Client: The target is an integron gene cassette protein from Pirellulaceae, and the site spans several strands and neighbouring loops.

Target sequence: MAETTTYFAAHSAASFDDVCTALRLRYGLPEFVVDWHDSWQYGSASTDDLWLNVTRAENNSAIETWMDQCPAGVNWQIIARFETEPADLVALLAVSLGSEPQRFQTNTG

Starting antibody Fv: VH: QVQLQESGPGLVKPSETLSLTCSVSGGSVSGAAWTWIRQPPGKGLEWVGYIQGDGSTNYNPSLKSRITISVAPSKNHFSLELTSMTAADTAVYYCARVGHMSPQSFDYWGQGTLVTVSS VL: DIVMTQSPVSLPVTPGEPASISCNSSQSLQDKIRIYNLDWYLQKPGQSPKLMIYLADIQFFGVPDRFSGSGSGTDFTLKISRVEAEDVGVYYCMQSLQLPFTFGPGTRVDIK

Consultant: The structures and outcomes here are computed predictions, plausible but unconfirmed by measurement. Numbering is sequential along each chain. Antibody residues are marked heavy or light; the others are the target's. The template is the best design so far.

Client: Light Lys32 grazes Asp48. True or false: light Lys32Thr changes binding very little.

Consultant: True, as predicted. Threonine also only grazes Asp48, suggesting a peripheral position. The template stays.

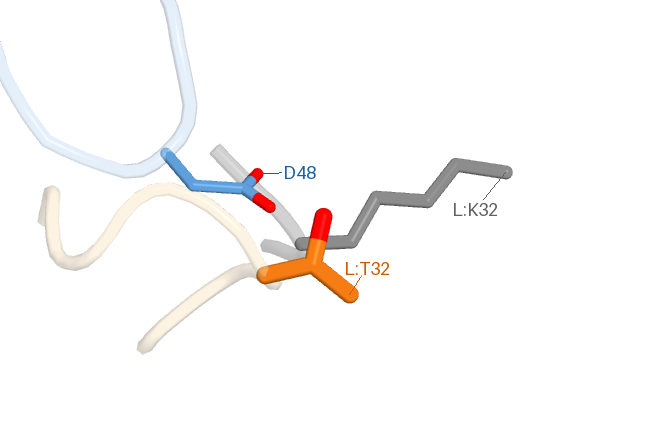
Light Lys32Thr beside Asp48, with the old side chain gray, the new one orange and target residues blue. In every panel, a dashed line is a polar contact in that particular model; the text counts only contacts that most of the models share.

Client: Heavy His100 touches Val33 and hydrogen-bonds to Asp35; light Phe60 rests on His37. Does heavy His100Arg/light Phe60Tyr sacrifice binding strength?

Consultant: Yes, predicted strength falls sharply, and no reliable pose emerges. Either larger side chain might crowd the interface.

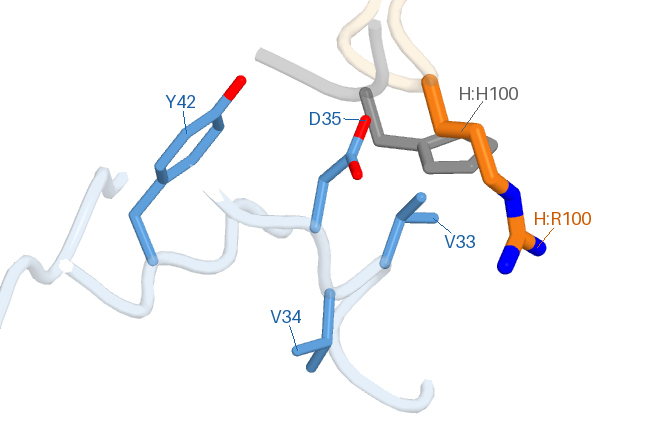
Heavy His100Arg near Val33, Val34, Asp35 and Tyr42.

Client: Heavy Asp107 skims His37 and Tyr42; heavy Tyr108 hydrogen-bonds to His37 and Asp38. Is heavy Asp107Tyr/Tyr108Phe beneficial for engagement?

Consultant: No, it is predicted to be very detrimental, leaving the pose uncertain. Phenylalanine lacks tyrosine's hydrogen-bonding hydroxyl, but either replacement could be responsible.

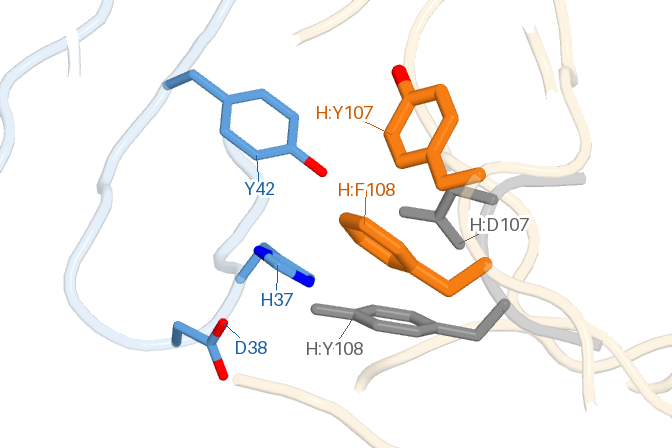
Heavy Asp107Tyr/Tyr108Phe near His37, Asp38 and Tyr42.

Client: Heavy Ser102 has no stable contact; light Arg34 forms salt bridges with Glu3 and Glu83 and bonds to Asp48's backbone. True or false: heavy Ser102Asp/light Arg34Leu changes binding very little.

Consultant: False; predicted binding improves greatly, and this becomes the template. Leucine nestles against Asp49, Leu50, Trp51, Arg81 and Phe82, its backbone bonding to Arg81. The aspartate only brushes Ser44, Ser46 and Trp51. Nonpolar packing may outweigh the lost salt bridges, though this variant cannot separate the replacements.

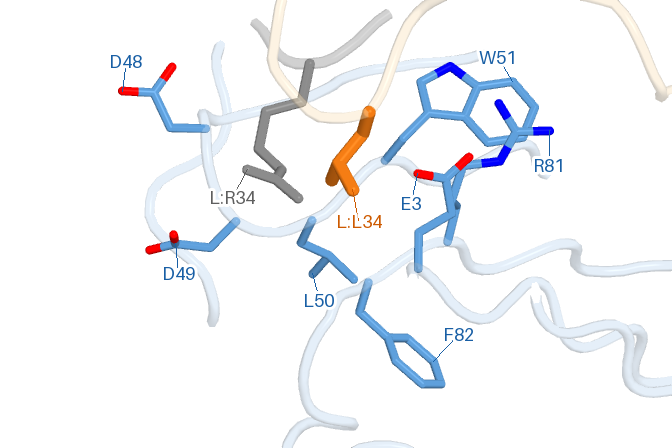
Light Arg34Leu among Glu3, Asp49, Leu50, Trp51, Arg81 and Phe82.

Client: Heavy Tyr108 bonds to His37 and Asp38; light Tyr36 lies against Glu3. Does heavy Tyr108Arg/light Tyr36Ala sacrifice strength?

Consultant: Yes, a large loss is predicted, with no dependable pose. Removing two aromatic rings may undermine two separate contact patches.

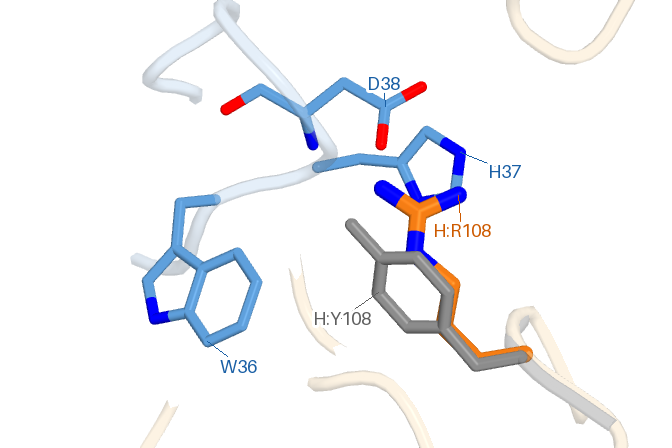
Heavy Tyr108Arg laid onto the earlier design's pose, near Trp36, His37 and Asp38.

Client: Light Phe61 sits among His37, Trp40, Tyr42, Thr55 and Trp66. Can light Phe61Pro be regarded as beneficial?

Consultant: No, modelled binding is far worse and the pose unresolved. Proline probably cannot fill this aromatic pocket and may distort the loop.

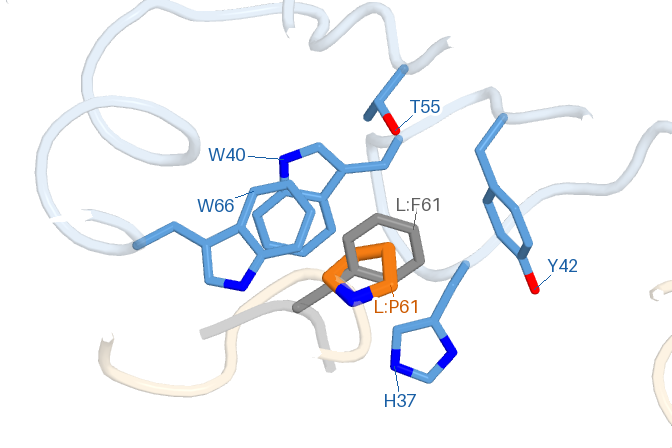
Light Phe61Pro among His37, Trp40, Tyr42, Thr55 and Trp66.

Client: Heavy Asp107 lies near Asp35, another negative charge. True or false: heavy Asp107Glu makes little difference.

Consultant: False; predicted binding deteriorates greatly. Glutamate gains a hydrogen bond to Tyr42 but remains near Asp35, while heavy Arg97 loses a bond to Trp36's backbone and heavy Tyr108 one to Asp38. The extra length may unsettle these neighbours.

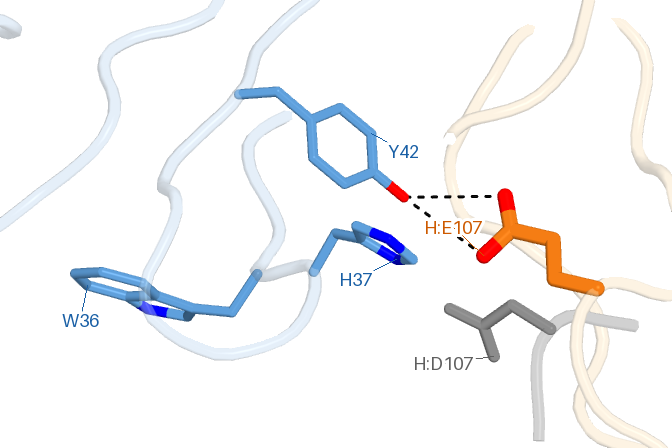
Heavy Asp107Glu near Trp36, His37 and Tyr42.

Client: Light Leu34 fits against Asp49, Leu50, Trp51, Arg81 and Phe82. Does the reversal, light Leu34Arg, sacrifice strength?

Consultant: Yes, much predicted strength is sacrificed. Arginine regains the Glu83 salt bridge but gives up packing with Asp49, Leu50 and Trp51. Since heavy Asp102 remains, this isolates leucine's value, which probably lies in its nonpolar fit.

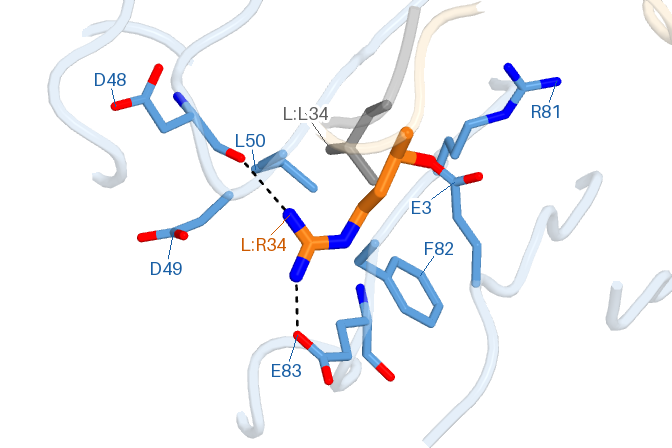
Light Leu34Arg near Glu3, Asp49, Leu50, Arg81, Phe82 and Glu83.

Client: Light Ile58 contacts Trp51 and Ile79; light Phe60 meets His37. Is light Ile58Gln/Phe60Leu beneficial?

Consultant: No, it is expected to be highly detrimental, with no trustworthy pose. A polar amide may suit that greasy patch poorly, or His37 may need an aromatic partner.

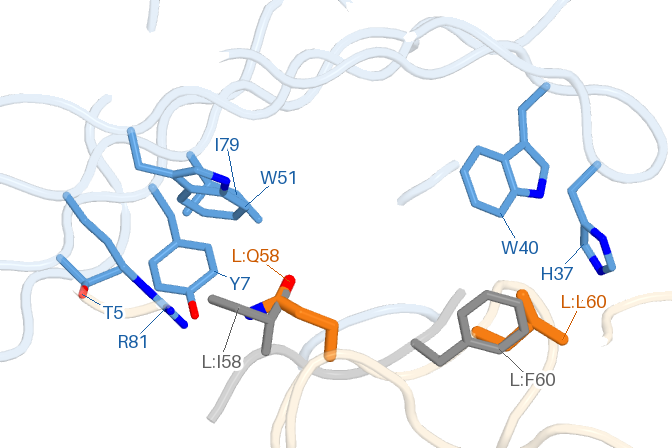
Light Ile58Gln/Phe60Leu near His37, Trp40, Trp51, Ile79 and Arg81.

Client: Heavy Tyr108 bonds to His37 and Asp38; light Tyr54, in the framework, just reaches Asn53. True or false: heavy Tyr108Met/light Tyr54Leu hardly alters binding.

Consultant: False; computed binding deteriorates severely, and the pose is uncertain. Methionine cannot reproduce tyrosine's hydroxyl bonds, although the framework replacement may also matter.

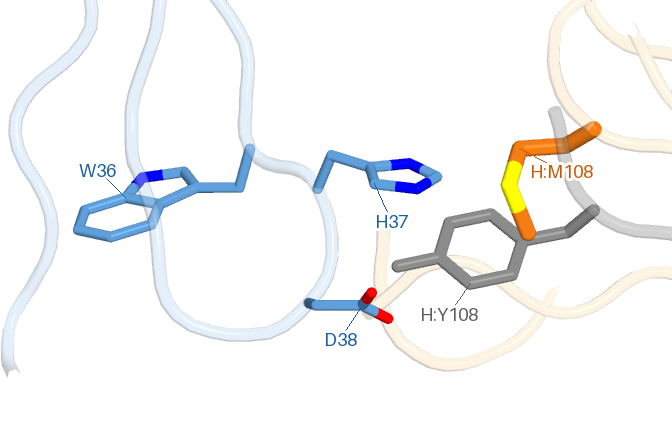
Heavy Tyr108Met near Trp36, His37 and Asp38.

Client: Heavy His100 touches Val33 and bonds to Asp35, while its backbone bonds to Asp35 and Tyr42. Does heavy His100Asn sacrifice strength?

Consultant: No, predicted strength improves, making this the template. Asparagine keeps the Val33 contact and both Asp35 bonds, though not the Tyr42 bond, and light Leu55's backbone regains a bond to Arg81. A smaller polar group may fit more comfortably here.

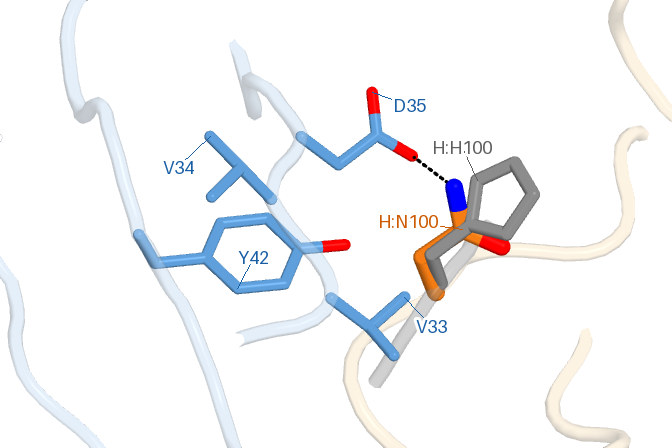
Heavy His100Asn near Val33, Val34, Asp35 and Tyr42.

Client: Heavy Tyr108 still rests on His37 and bonds to it and Asp38. Is heavy Tyr108Arg alone beneficial?

Consultant: No, it is strongly detrimental in the prediction. Arginine forms a salt bridge with Asp38, but the His37 contacts vanish, and light Leu34 and light Ile35 lose their packing against Trp51. Charge pairing apparently cannot replace the ring and hydroxyl.

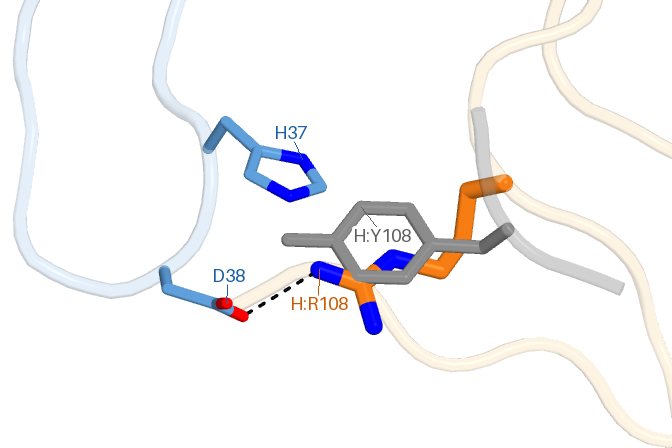
Heavy Tyr108Arg beside His37 and Asp38.

Client: Heavy Met101 leans on Tyr42; light Ile33 skims Glu3, Asp48 and Glu83. True or false: heavy Met101Leu/light Ile33Lys changes binding very little.

Consultant: False; predicted binding improves, and both enter the template. Leucine reaches Val33 as well as Tyr42, and lysine settles against Asp48. Heavy Asn100 trades one Asp35 bond for a bond to Val34's backbone. Broader packing, a positive charge beside an acidic loop, or both may help.

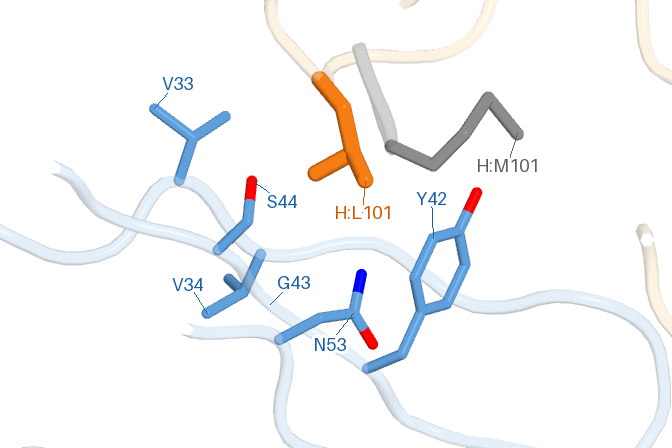
Heavy Met101Leu near Val33, Tyr42, Ser44 and Asn53.

Client: Heavy Ala32 makes no lasting target contact. Does heavy Ala32Ser sacrifice strength?

Consultant: No, predicted strength is preserved, probably because serine finds no partner either. The template is unchanged.

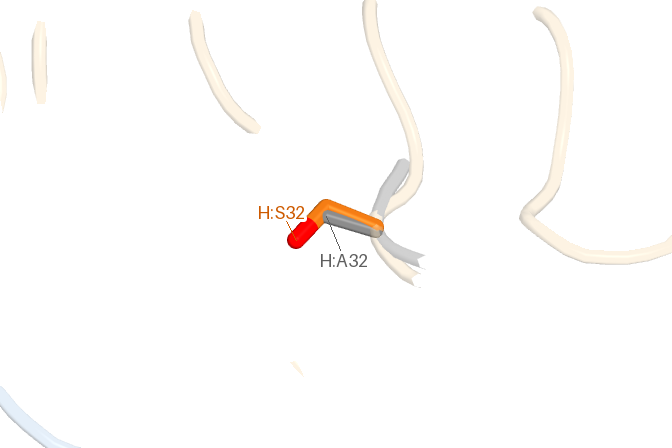
Heavy Ala32Ser, with no target residue close enough to draw.

Client: Light Phe61 still occupies the pocket of His37, Trp40, Tyr42, Thr55 and Trp66. Is light Phe61Leu beneficial?

Consultant: No, it is detrimental to modelled binding. Leucine retains the four aromatic partners but misses Thr55, and likely fills the pocket less well than a flat ring.

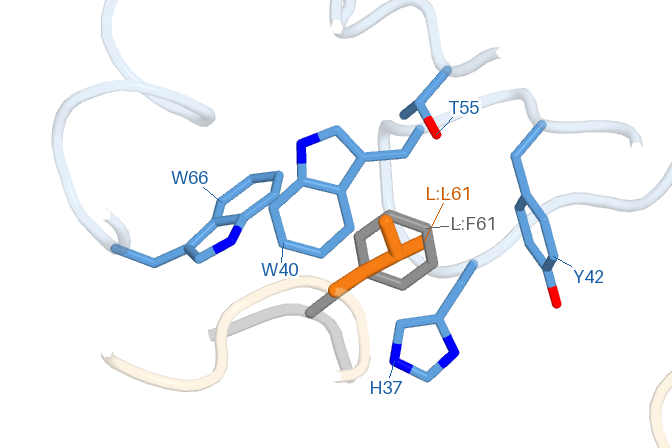
Light Phe61Leu among His37, Trp40, Tyr42, Thr55 and Trp66.

Client: Light Leu34 now contacts Glu3, Asp49, Leu50, Trp51 and Arg81; light Phe60 touches His37. True or false: light Leu34Arg/Phe60Leu has little effect.

Consultant: False; predicted binding deteriorates sharply, without a credible pose. The arginine is already unfavourable alone, so the leucine's share is unclear.

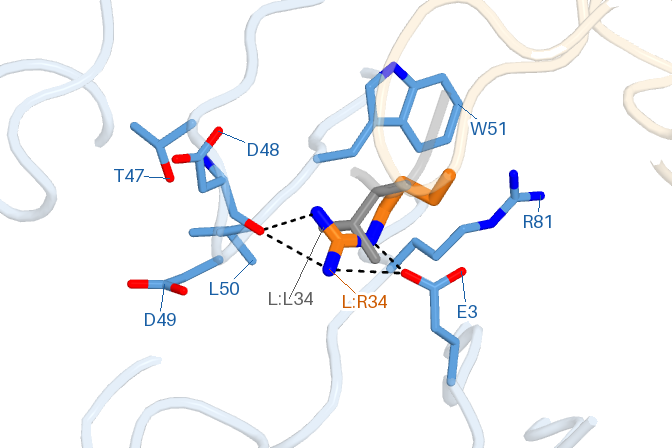
Light Leu34Arg near Glu3, Asp49, Leu50, Trp51 and Arg81.

Client: Light Tyr36 bonds to Glu3 and lies against Arg81; light Phe61 fills its aromatic pocket. Does light Tyr36Pro/Phe61Ile sacrifice strength?

Consultant: Yes, expected strength drops greatly. Proline loses Glu3 and only grazes Arg81, isoleucine misses Thr55, and light Leu34 slips off Trp51. Both replacements plausibly contribute.

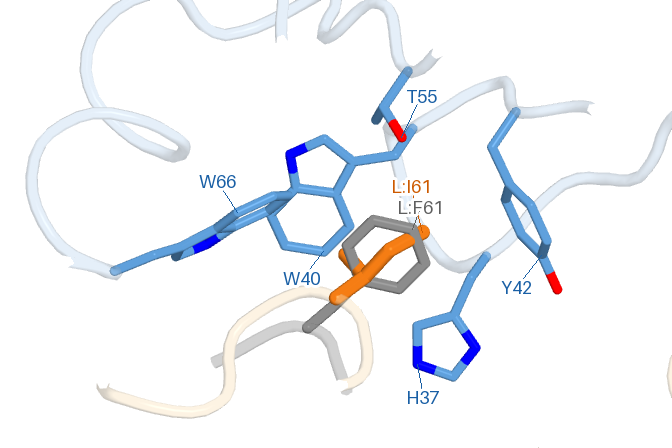
Light Phe61Ile among His37, Trp40, Tyr42, Thr55 and Trp66.

Client: Heavy Gly99 brushes Asp35; light Ile35 rests on Trp51. Can heavy Gly99Ala/light Ile35Leu be regarded as beneficial?

Consultant: No, it is predicted to be inconsequential, so the template stays. Alanine only skims Asp35 and Tyr42, and leucine keeps the Trp51 contact. Gains and losses nearby may cancel.

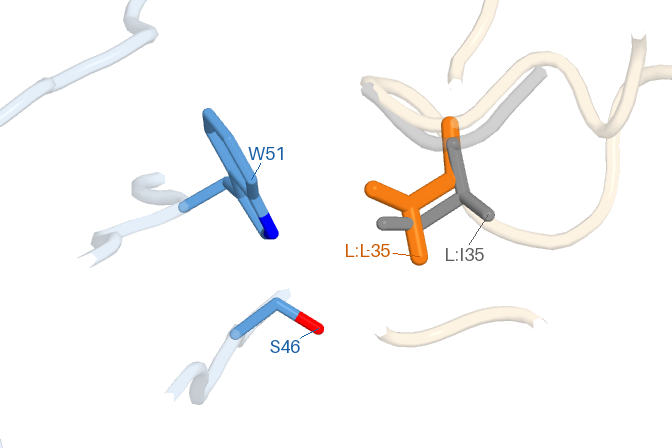
Light Ile35Leu beside Ser46 and Trp51.

Client: Which design is best overall?

Consultant: The one carrying heavy His100Asn/Met101Leu/Ser102Asp and light Ile33Lys/Arg34Leu. Its predicted binding is far better than the starting design's, and its interface is modelled with confidence.

Final sequence: VH: QVQLQESGPGLVKPSETLSLTCSVSGGSVSGAAWTWIRQPPGKGLEWVGYIQGDGSTNYNPSLKSRITISVAPSKNHFSLELTSMTAADTAVYYCARVGNLDPQSFDYWGQGTLVTVSS VL: DIVMTQSPVSLPVTPGEPASISCNSSQSLQDKKLIYNLDWYLQKPGQSPKLMIYLADIQFFGVPDRFSGSGSGTDFTLKISRVEAEDVGVYYCMQSLQLPFTFGPGTRVDIK

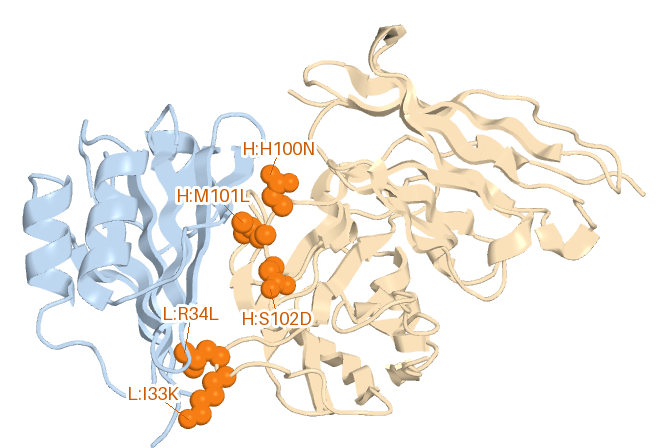
The whole final complex, target pale blue and binder pale orange, with side chains that differ from the start as orange spheres.

Client: What does this target want from a binder?

Consultant: The predictions favour three anchors: nonpolar leucine at light 34 beside Leu50 and Trp51, phenylalanine at light 61 in the aromatic pocket, and tyrosine at heavy 108 bonding to His37 and Asp38. Near Asp35, they favour compact polar side chains: asparagine at heavy 100 and aspartate over glutamate at heavy 107. Heavy Leu101 and light Lys33 are supported only as a pair, and the case for keeping light Tyr36, light Ile58 and light Phe60 also rests on combined replacements.

They disfavour smaller, nonaromatic side chains at light 61, and arginine at light 34 or heavy 108. Although the site is rich in acidic residues, a salt bridge at either position appears to be worth less than the contacts it displaces.